# Designing a minibinder against a SoxYZ-like carrier

A phenylalanine stands out from one strand of our target, a quinoprotein dehydrogenase-associated SoxYZ-like carrier from Alphaproteobacteria. Small nonpolar residues lie nearby, and the site also holds several arginines.

Target sequence: MFRYGLSLCATLLAGAALAADTPQVPLDDPFASGMWEDHQIAILGDPADIRFDDRVRVFAPAAAEDAFHVPLLIDATAIPDVEEIVVTADYGPIPKILSYFPGEAQAKLALRFKIDQATAVRASVRTKSGSWHVGGTLIDAAGGGCTAPAEAYASDDWEEKLGEIHGRLWAATGRARLIVDHPMDTGLADGIPVFIIRDLSFTNDAGQELARLALSEPVNEDPAFTLYFDPARMPPLLHVSGRDNNGNQIAGTLTGEEVN

Starting minibinder, 90 residues: RRFRDIFRKFDRETLKELFKQFLQEHDEYDEFPPGEIDKLVDKLFDQIERYFEKLFKNKNLDSDEFYEMMEEIFELYLDEFEDEKYRRRR

All structures here are computed, and so is every verdict on whether binding rises, falls or holds; nothing is measured. Each step edits the binder and compares it with the baseline, the best design so far.

## 1. Glu28, Tyr77 and Glu80

We put tyrosine in place of Glu28, isoleucine in place of Tyr77 and alanine in place of Glu80. Loop residue Glu28 contacts target Trp170 and Arg175; on helix 4, Tyr77 grazes target Pro61 and Glu80 rests against Pro71.

This variant is predicted to be a weaker binder than the baseline. Tyr28 keeps Trp170 but cannot form the Arg175 salt bridge, and both proline contacts disappear. No single edit can be blamed.

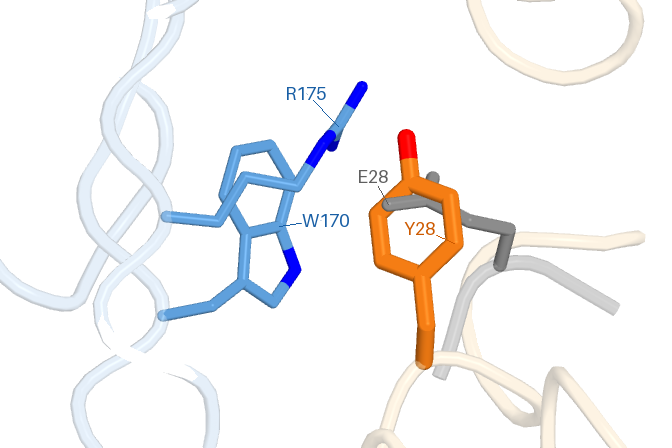
Tyrosine in place of Glu28 beside target Trp170 and Arg175, with the old side chain gray, the new orange and target residues blue. The close-ups each come from a single predicted structure, whose polar contacts are dashed; only those that persist from model to model count as bonds in the text.

## 2. Asp27, Glu75 and Glu82

Asparagine replaces Asp27, aspartate replaces Glu75 and isoleucine replaces Glu82. Asp27 brushes target Arg168, while on helix 4 Glu75 pairs with target Lys108 and Glu82 with Arg175 and Arg177.

These edits produce looser predicted binding, and the binder cannot be placed reliably. Removing two negative charges near arginines is a plausible cause.

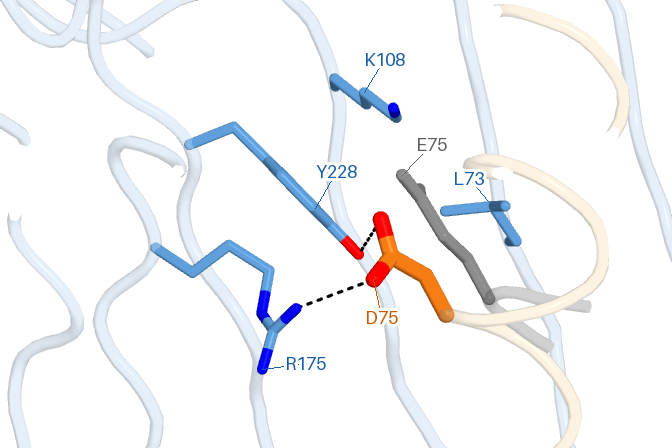
Aspartate in place of Glu75, with target Leu73, Lys108, Arg175 and Tyr228.

## 3. Leu78 and Arg89

On helix 4, lysine goes in place of Leu78, which leans on target Arg175, and histidine in place of Arg89, which pairs with target Glu258.

In comparison to the baseline, this binder shows about the same predicted affinity, and we keep neither edit. Lys78 puts positive charge near Arg175, and His89 lets go of Glu258. Binder Glu75 switches from Lys108 to Arg175, perhaps compensating.

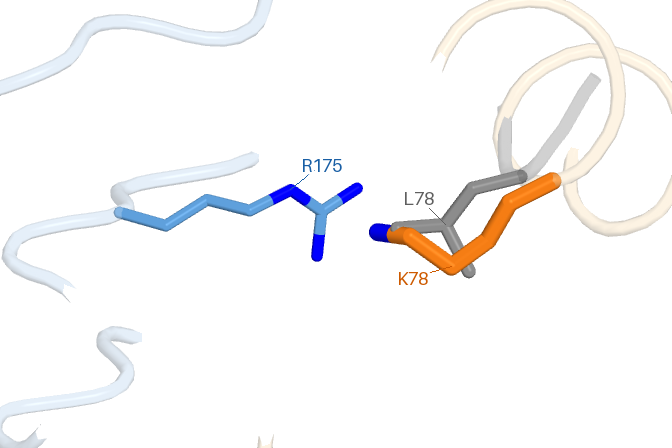
Lysine in place of Leu78, with target Arg175.

## 4. Glu82 and Asp83

Proline replaces Glu82, partner of target Arg175 and Arg177, and alanine replaces Asp83, which forms a salt bridge with target Arg112.

The variant is predicted to be a far weaker binder, with no dependable docking arrangement. Both carboxylates facing these arginines are gone, and proline probably also distorts helix 4.

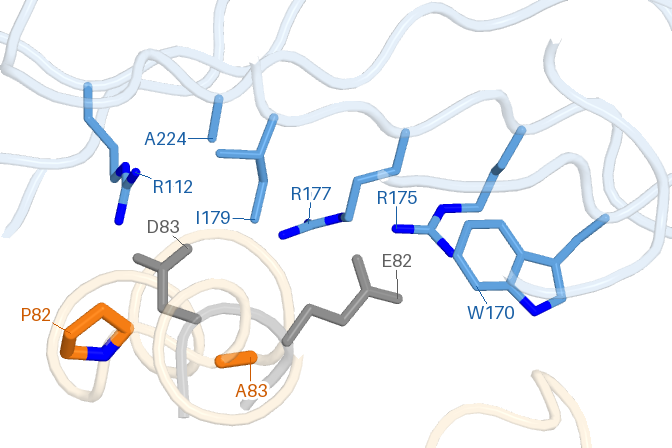
Proline and alanine in place of Glu82 and Asp83, with target residues including Arg112, Arg175 and Arg177.

## 5. Glu82 and Arg87

We put lysine in place of Glu82, opposite the same arginine pair, and histidine in place of Arg87, which skims target His69.

The pair produces looser predicted binding, again without a trustworthy placement. Lysine should repel the arginines. All three replacements of Glu82 accompany losses, suggesting that its charge matters, although none is tested alone.

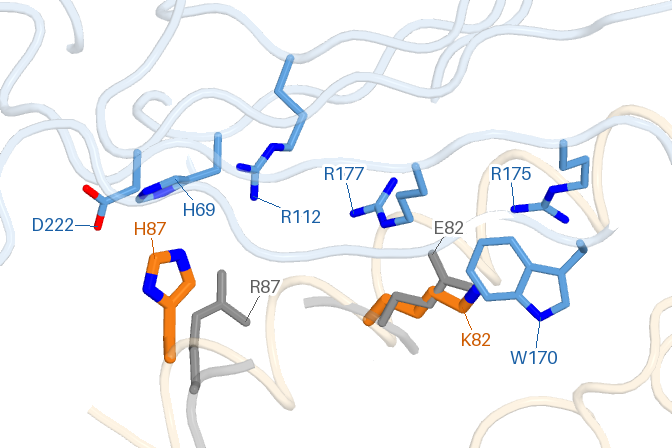
Lysine and histidine in place of Glu82 and Arg87, with target residues including His69, Arg175 and Arg177.

## 6. Ser63

Glutamate replaces Ser63, a helix 4 residue with no lasting target contact.

Predicted affinity is essentially unchanged, and the baseline stays. Glu63 also finds no partner, so extra negative charge seems of little use here.

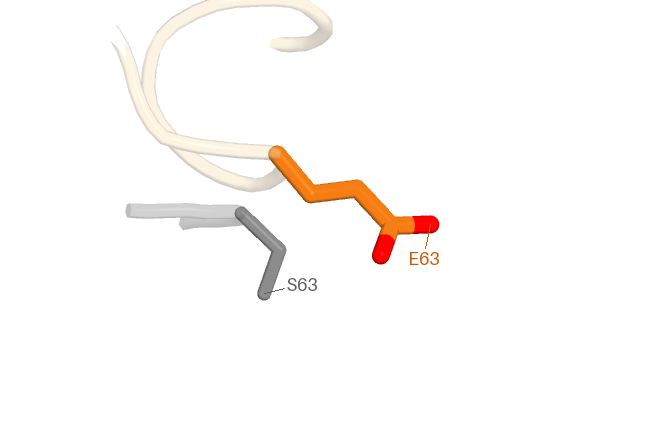
Glutamate in place of Ser63, with no target residue close enough to draw.

## 7. Glu28, Ile73 and Glu80

Alanine replaces Glu28, phenylalanine replaces Ile73 and histidine replaces Glu80. On the target, Glu28 touches Trp170 and Arg175, Ile73 touches Phe59, and Glu80 touches Pro71.

This variant is predicted to be a stronger binder and becomes the baseline. Phe73 sets an aromatic ring against Phe59, while His80 keeps Pro71 and hydrogen-bonds to Arg112. On helix 3, binder Lys43 now pairs with target Glu65, and Gln47 reaches Pro61 and the Ala62 backbone. The credit is shared, but Ala28 makes no steady contact, so the old loop contacts appear dispensable.

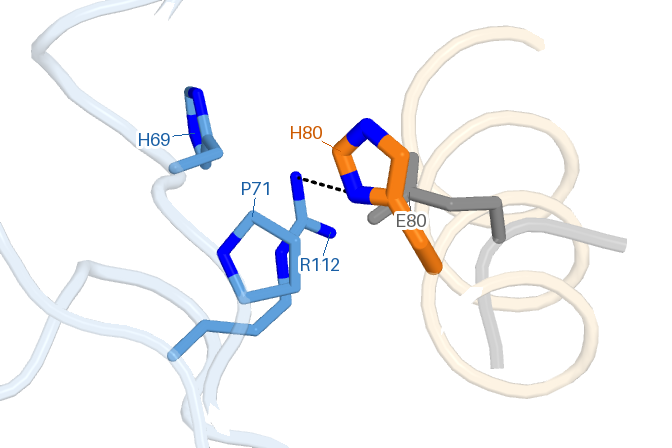
Histidine in place of Glu80, with target His69, Pro71 and Arg112.

## 8. Asp27 and Met69

We put glycine in place of Asp27, now paired with target Arg168, and isoleucine in place of Met69, which lies against target Arg57 and Phe59 from helix 4.

The edits produce much looser predicted binding. Gly27 loses the salt bridge, and Ile69 retains only Phe59. Binder Glu72 and Asp83 also lose their pairings with target Arg57 and Arg177. Lost charge, a more flexible loop or isoleucine's shorter, branched shape could each contribute.

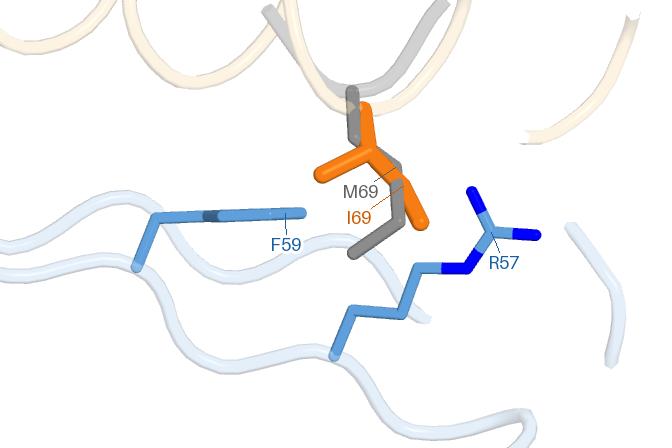
Isoleucine in place of Met69, with target Arg57 and Phe59.

## 9. Glu84

Leucine replaces Glu84, which only grazes target Arg112 from helix 4.

In comparison to the baseline, this binder shows a gain in predicted affinity, and we carry it forward. Leu84 has no steady target contact, so the benefit is presumably indirect, perhaps through leucine's preference for helices. Elsewhere, binder Gln47 gains target Ala63 and Glu72 gains Leu73, while some Arg57 contacts lapse.

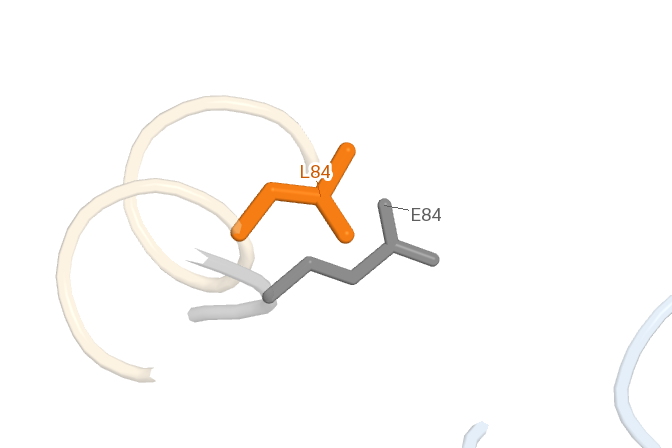
Leucine in place of Glu84, with the old binder laid onto the new pose and no target residue close enough to draw.

## 10. Leu18 and Lys54

Phenylalanine replaces Leu18 on helix 2, which has no steady target contact, and arginine replaces Lys54 on helix 3. Lys54 pairs with target Asp140 and hydrogen-bonds to the Ala62 backbone.

The variant is predicted to be a stronger binder and becomes the baseline. Arg54 keeps both interactions and adds the backbone of target Leu138, as suits a guanidinium group with several hydrogen-bond donors. The binder shifts, and its Asp79 pairs with target Arg175. Phe18 makes no contact but could contribute through the fold.

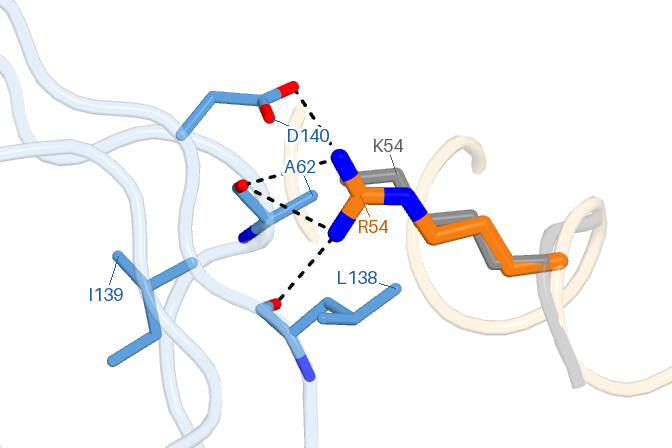
Arginine in place of Lys54, with target Ala62, Leu138, Ile139 and Asp140.

## 11. Glu75 and Arg89

We put alanine in place of Glu75, now only brushing target Leu73, Lys108 and Tyr228, and glutamine in place of Arg89, partner of target Glu258.

The edits produce roughly equivalent predicted binding and are not kept. Ala75 still skims Leu73 and Tyr228, while Gln89 releases Glu258. As in step 3, that salt bridge seems optional.

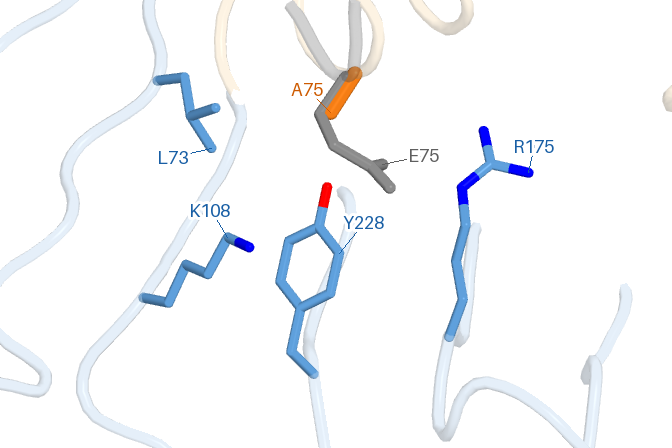
Alanine in place of Glu75, with target Leu73, Lys108, Arg175 and Tyr228.

## 12. Ile6 and Tyr67

Tyrosine replaces Ile6 on helix 1, and glutamate replaces Tyr67 on helix 4. Neither original residue steadily touches the target.

Predicted affinity shows no real change, so the baseline stands. The binder shifts, but neither new side chain engages the target, which probably explains the tie.

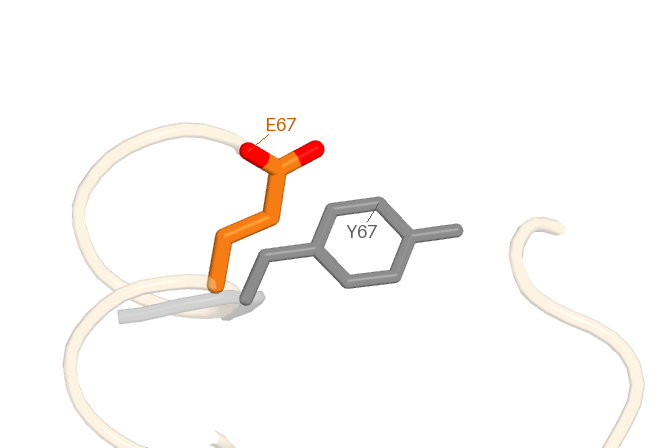
Glutamate in place of Tyr67, with no target residue close enough to draw.

## 13. His80

Phenylalanine replaces His80, which by now only grazes target Pro71.

This variant is predicted to be about level with the baseline, and His80 stays. Phe80 just brushes target Arg112. Since it cannot donate a hydrogen bond, the one seen in step 7 appears unnecessary in this design.

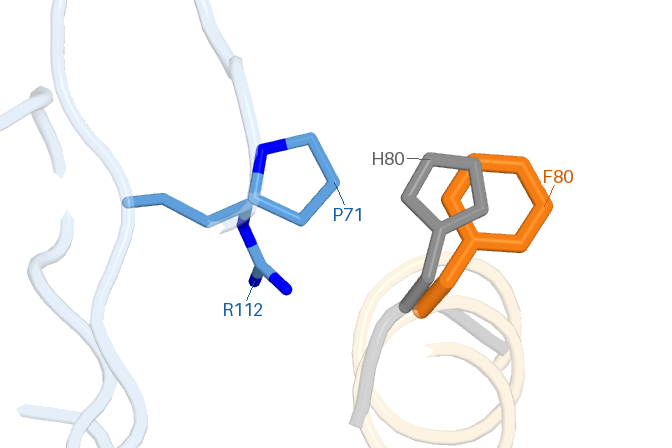
Phenylalanine in place of His80, with target Pro71 and Arg112.

## 14. Phe73

We put tryptophan in place of Phe73, which rests against target Phe59.

The edit produces looser predicted binding. Trp73 reaches target Ala60 and Pro61 as well as Phe59, but the binder shifts and its Tyr51 loses a hydrogen bond to the backbone of target Val58. The larger ring probably crowds the site, so more contact need not mean a better fit.

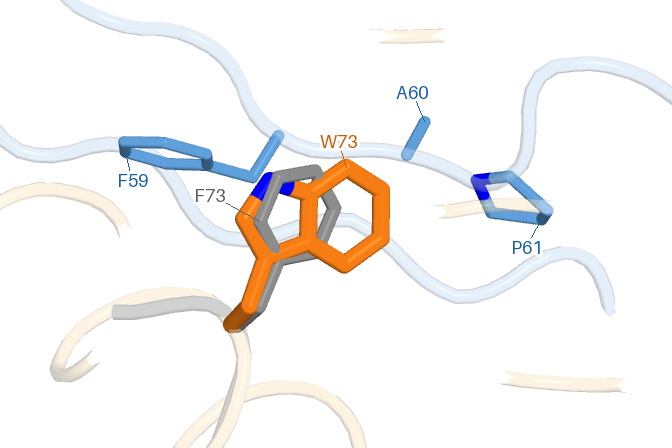
Tryptophan in place of Phe73, with target Phe59, Ala60 and Pro61.

## 15. Ala28 and Asp83

Proline replaces Ala28, which has no lasting target contact, and serine replaces Asp83, the salt-bridge partner of target Arg112.

In comparison to the baseline, this binder shows a loss of predicted affinity. Pro28 grazes target Trp170 and Arg175, and Ser83 touches Arg112 without pairing charges. The binder shifts, and its Phe73 slips off target Phe59. The missing carboxylate is a likely cause, consistent with step 4, though proline may contribute.

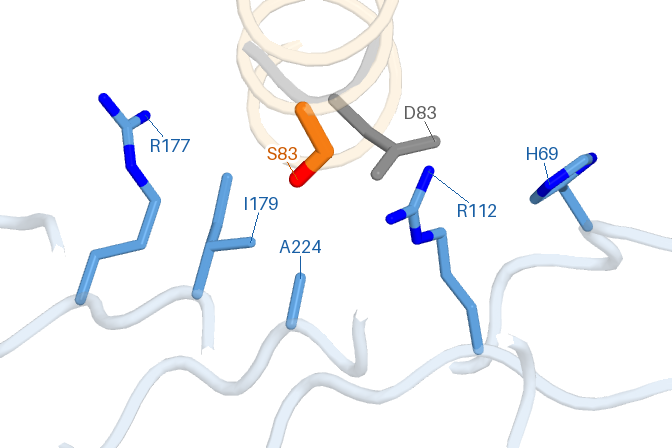
Serine in place of Asp83, with target residues including Arg112 and Arg177.

## What this target wants

The best design comes from step 10 and carries Phe18, Ala28, Arg54, Phe73, His80 and Leu84. It is predicted to bind far better than the start, with a confidently modelled interface.

Final sequence: RRFRDIFRKFDRETLKEFFKQFLQEHDAYDEFPPGEIDKLVDKLFDQIERYFERLFKNKNLDSDEFYEMMEEFFELYLDHFEDLKYRRRR

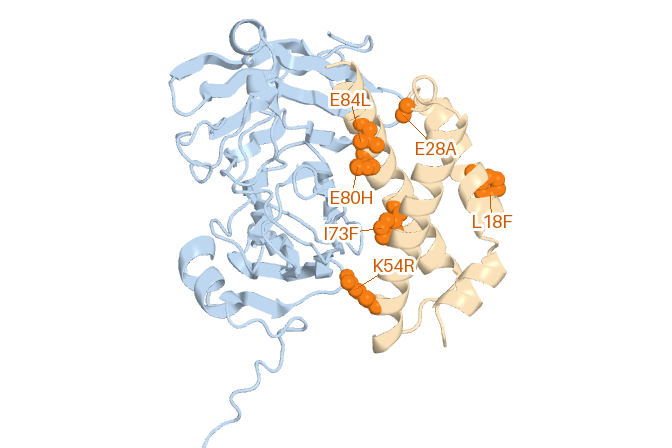
The final complex, with the target pale blue, the binder pale orange and side chains that differ from the start as orange spheres.

The predictions favor nonpolar packing around target Phe59, supplied by binder Tyr51, Met69, Phe73 and Leu76. Further along helix 4, they favor carboxylates: Asp79 and Glu82 for target Arg175 and Arg177, and Asp83 for Arg112. Binder Tyr86 adds packing on target His166 and Ile179 and a hydrogen bond to Asp181.

On helix 3, the predictions favor hydrogen-bond donors and positive charge. Gln47 and Arg54 meet the target backbone, Arg54 also pairs with target Asp140, and Lys43 pairs with Glu65. Positions 43, 47, 51, 76, 79 and 86 are never edited, so their roles rest on modelled contacts alone.

Binder positions 63, 80 and 89 look tolerant, and position 84 prefers leucine to glutamate. The predictions argue against tryptophan at 73 and, less directly, against removing the charge at 82 or 83, putting proline in helix 4, or replacing Asp27 and Met69 together.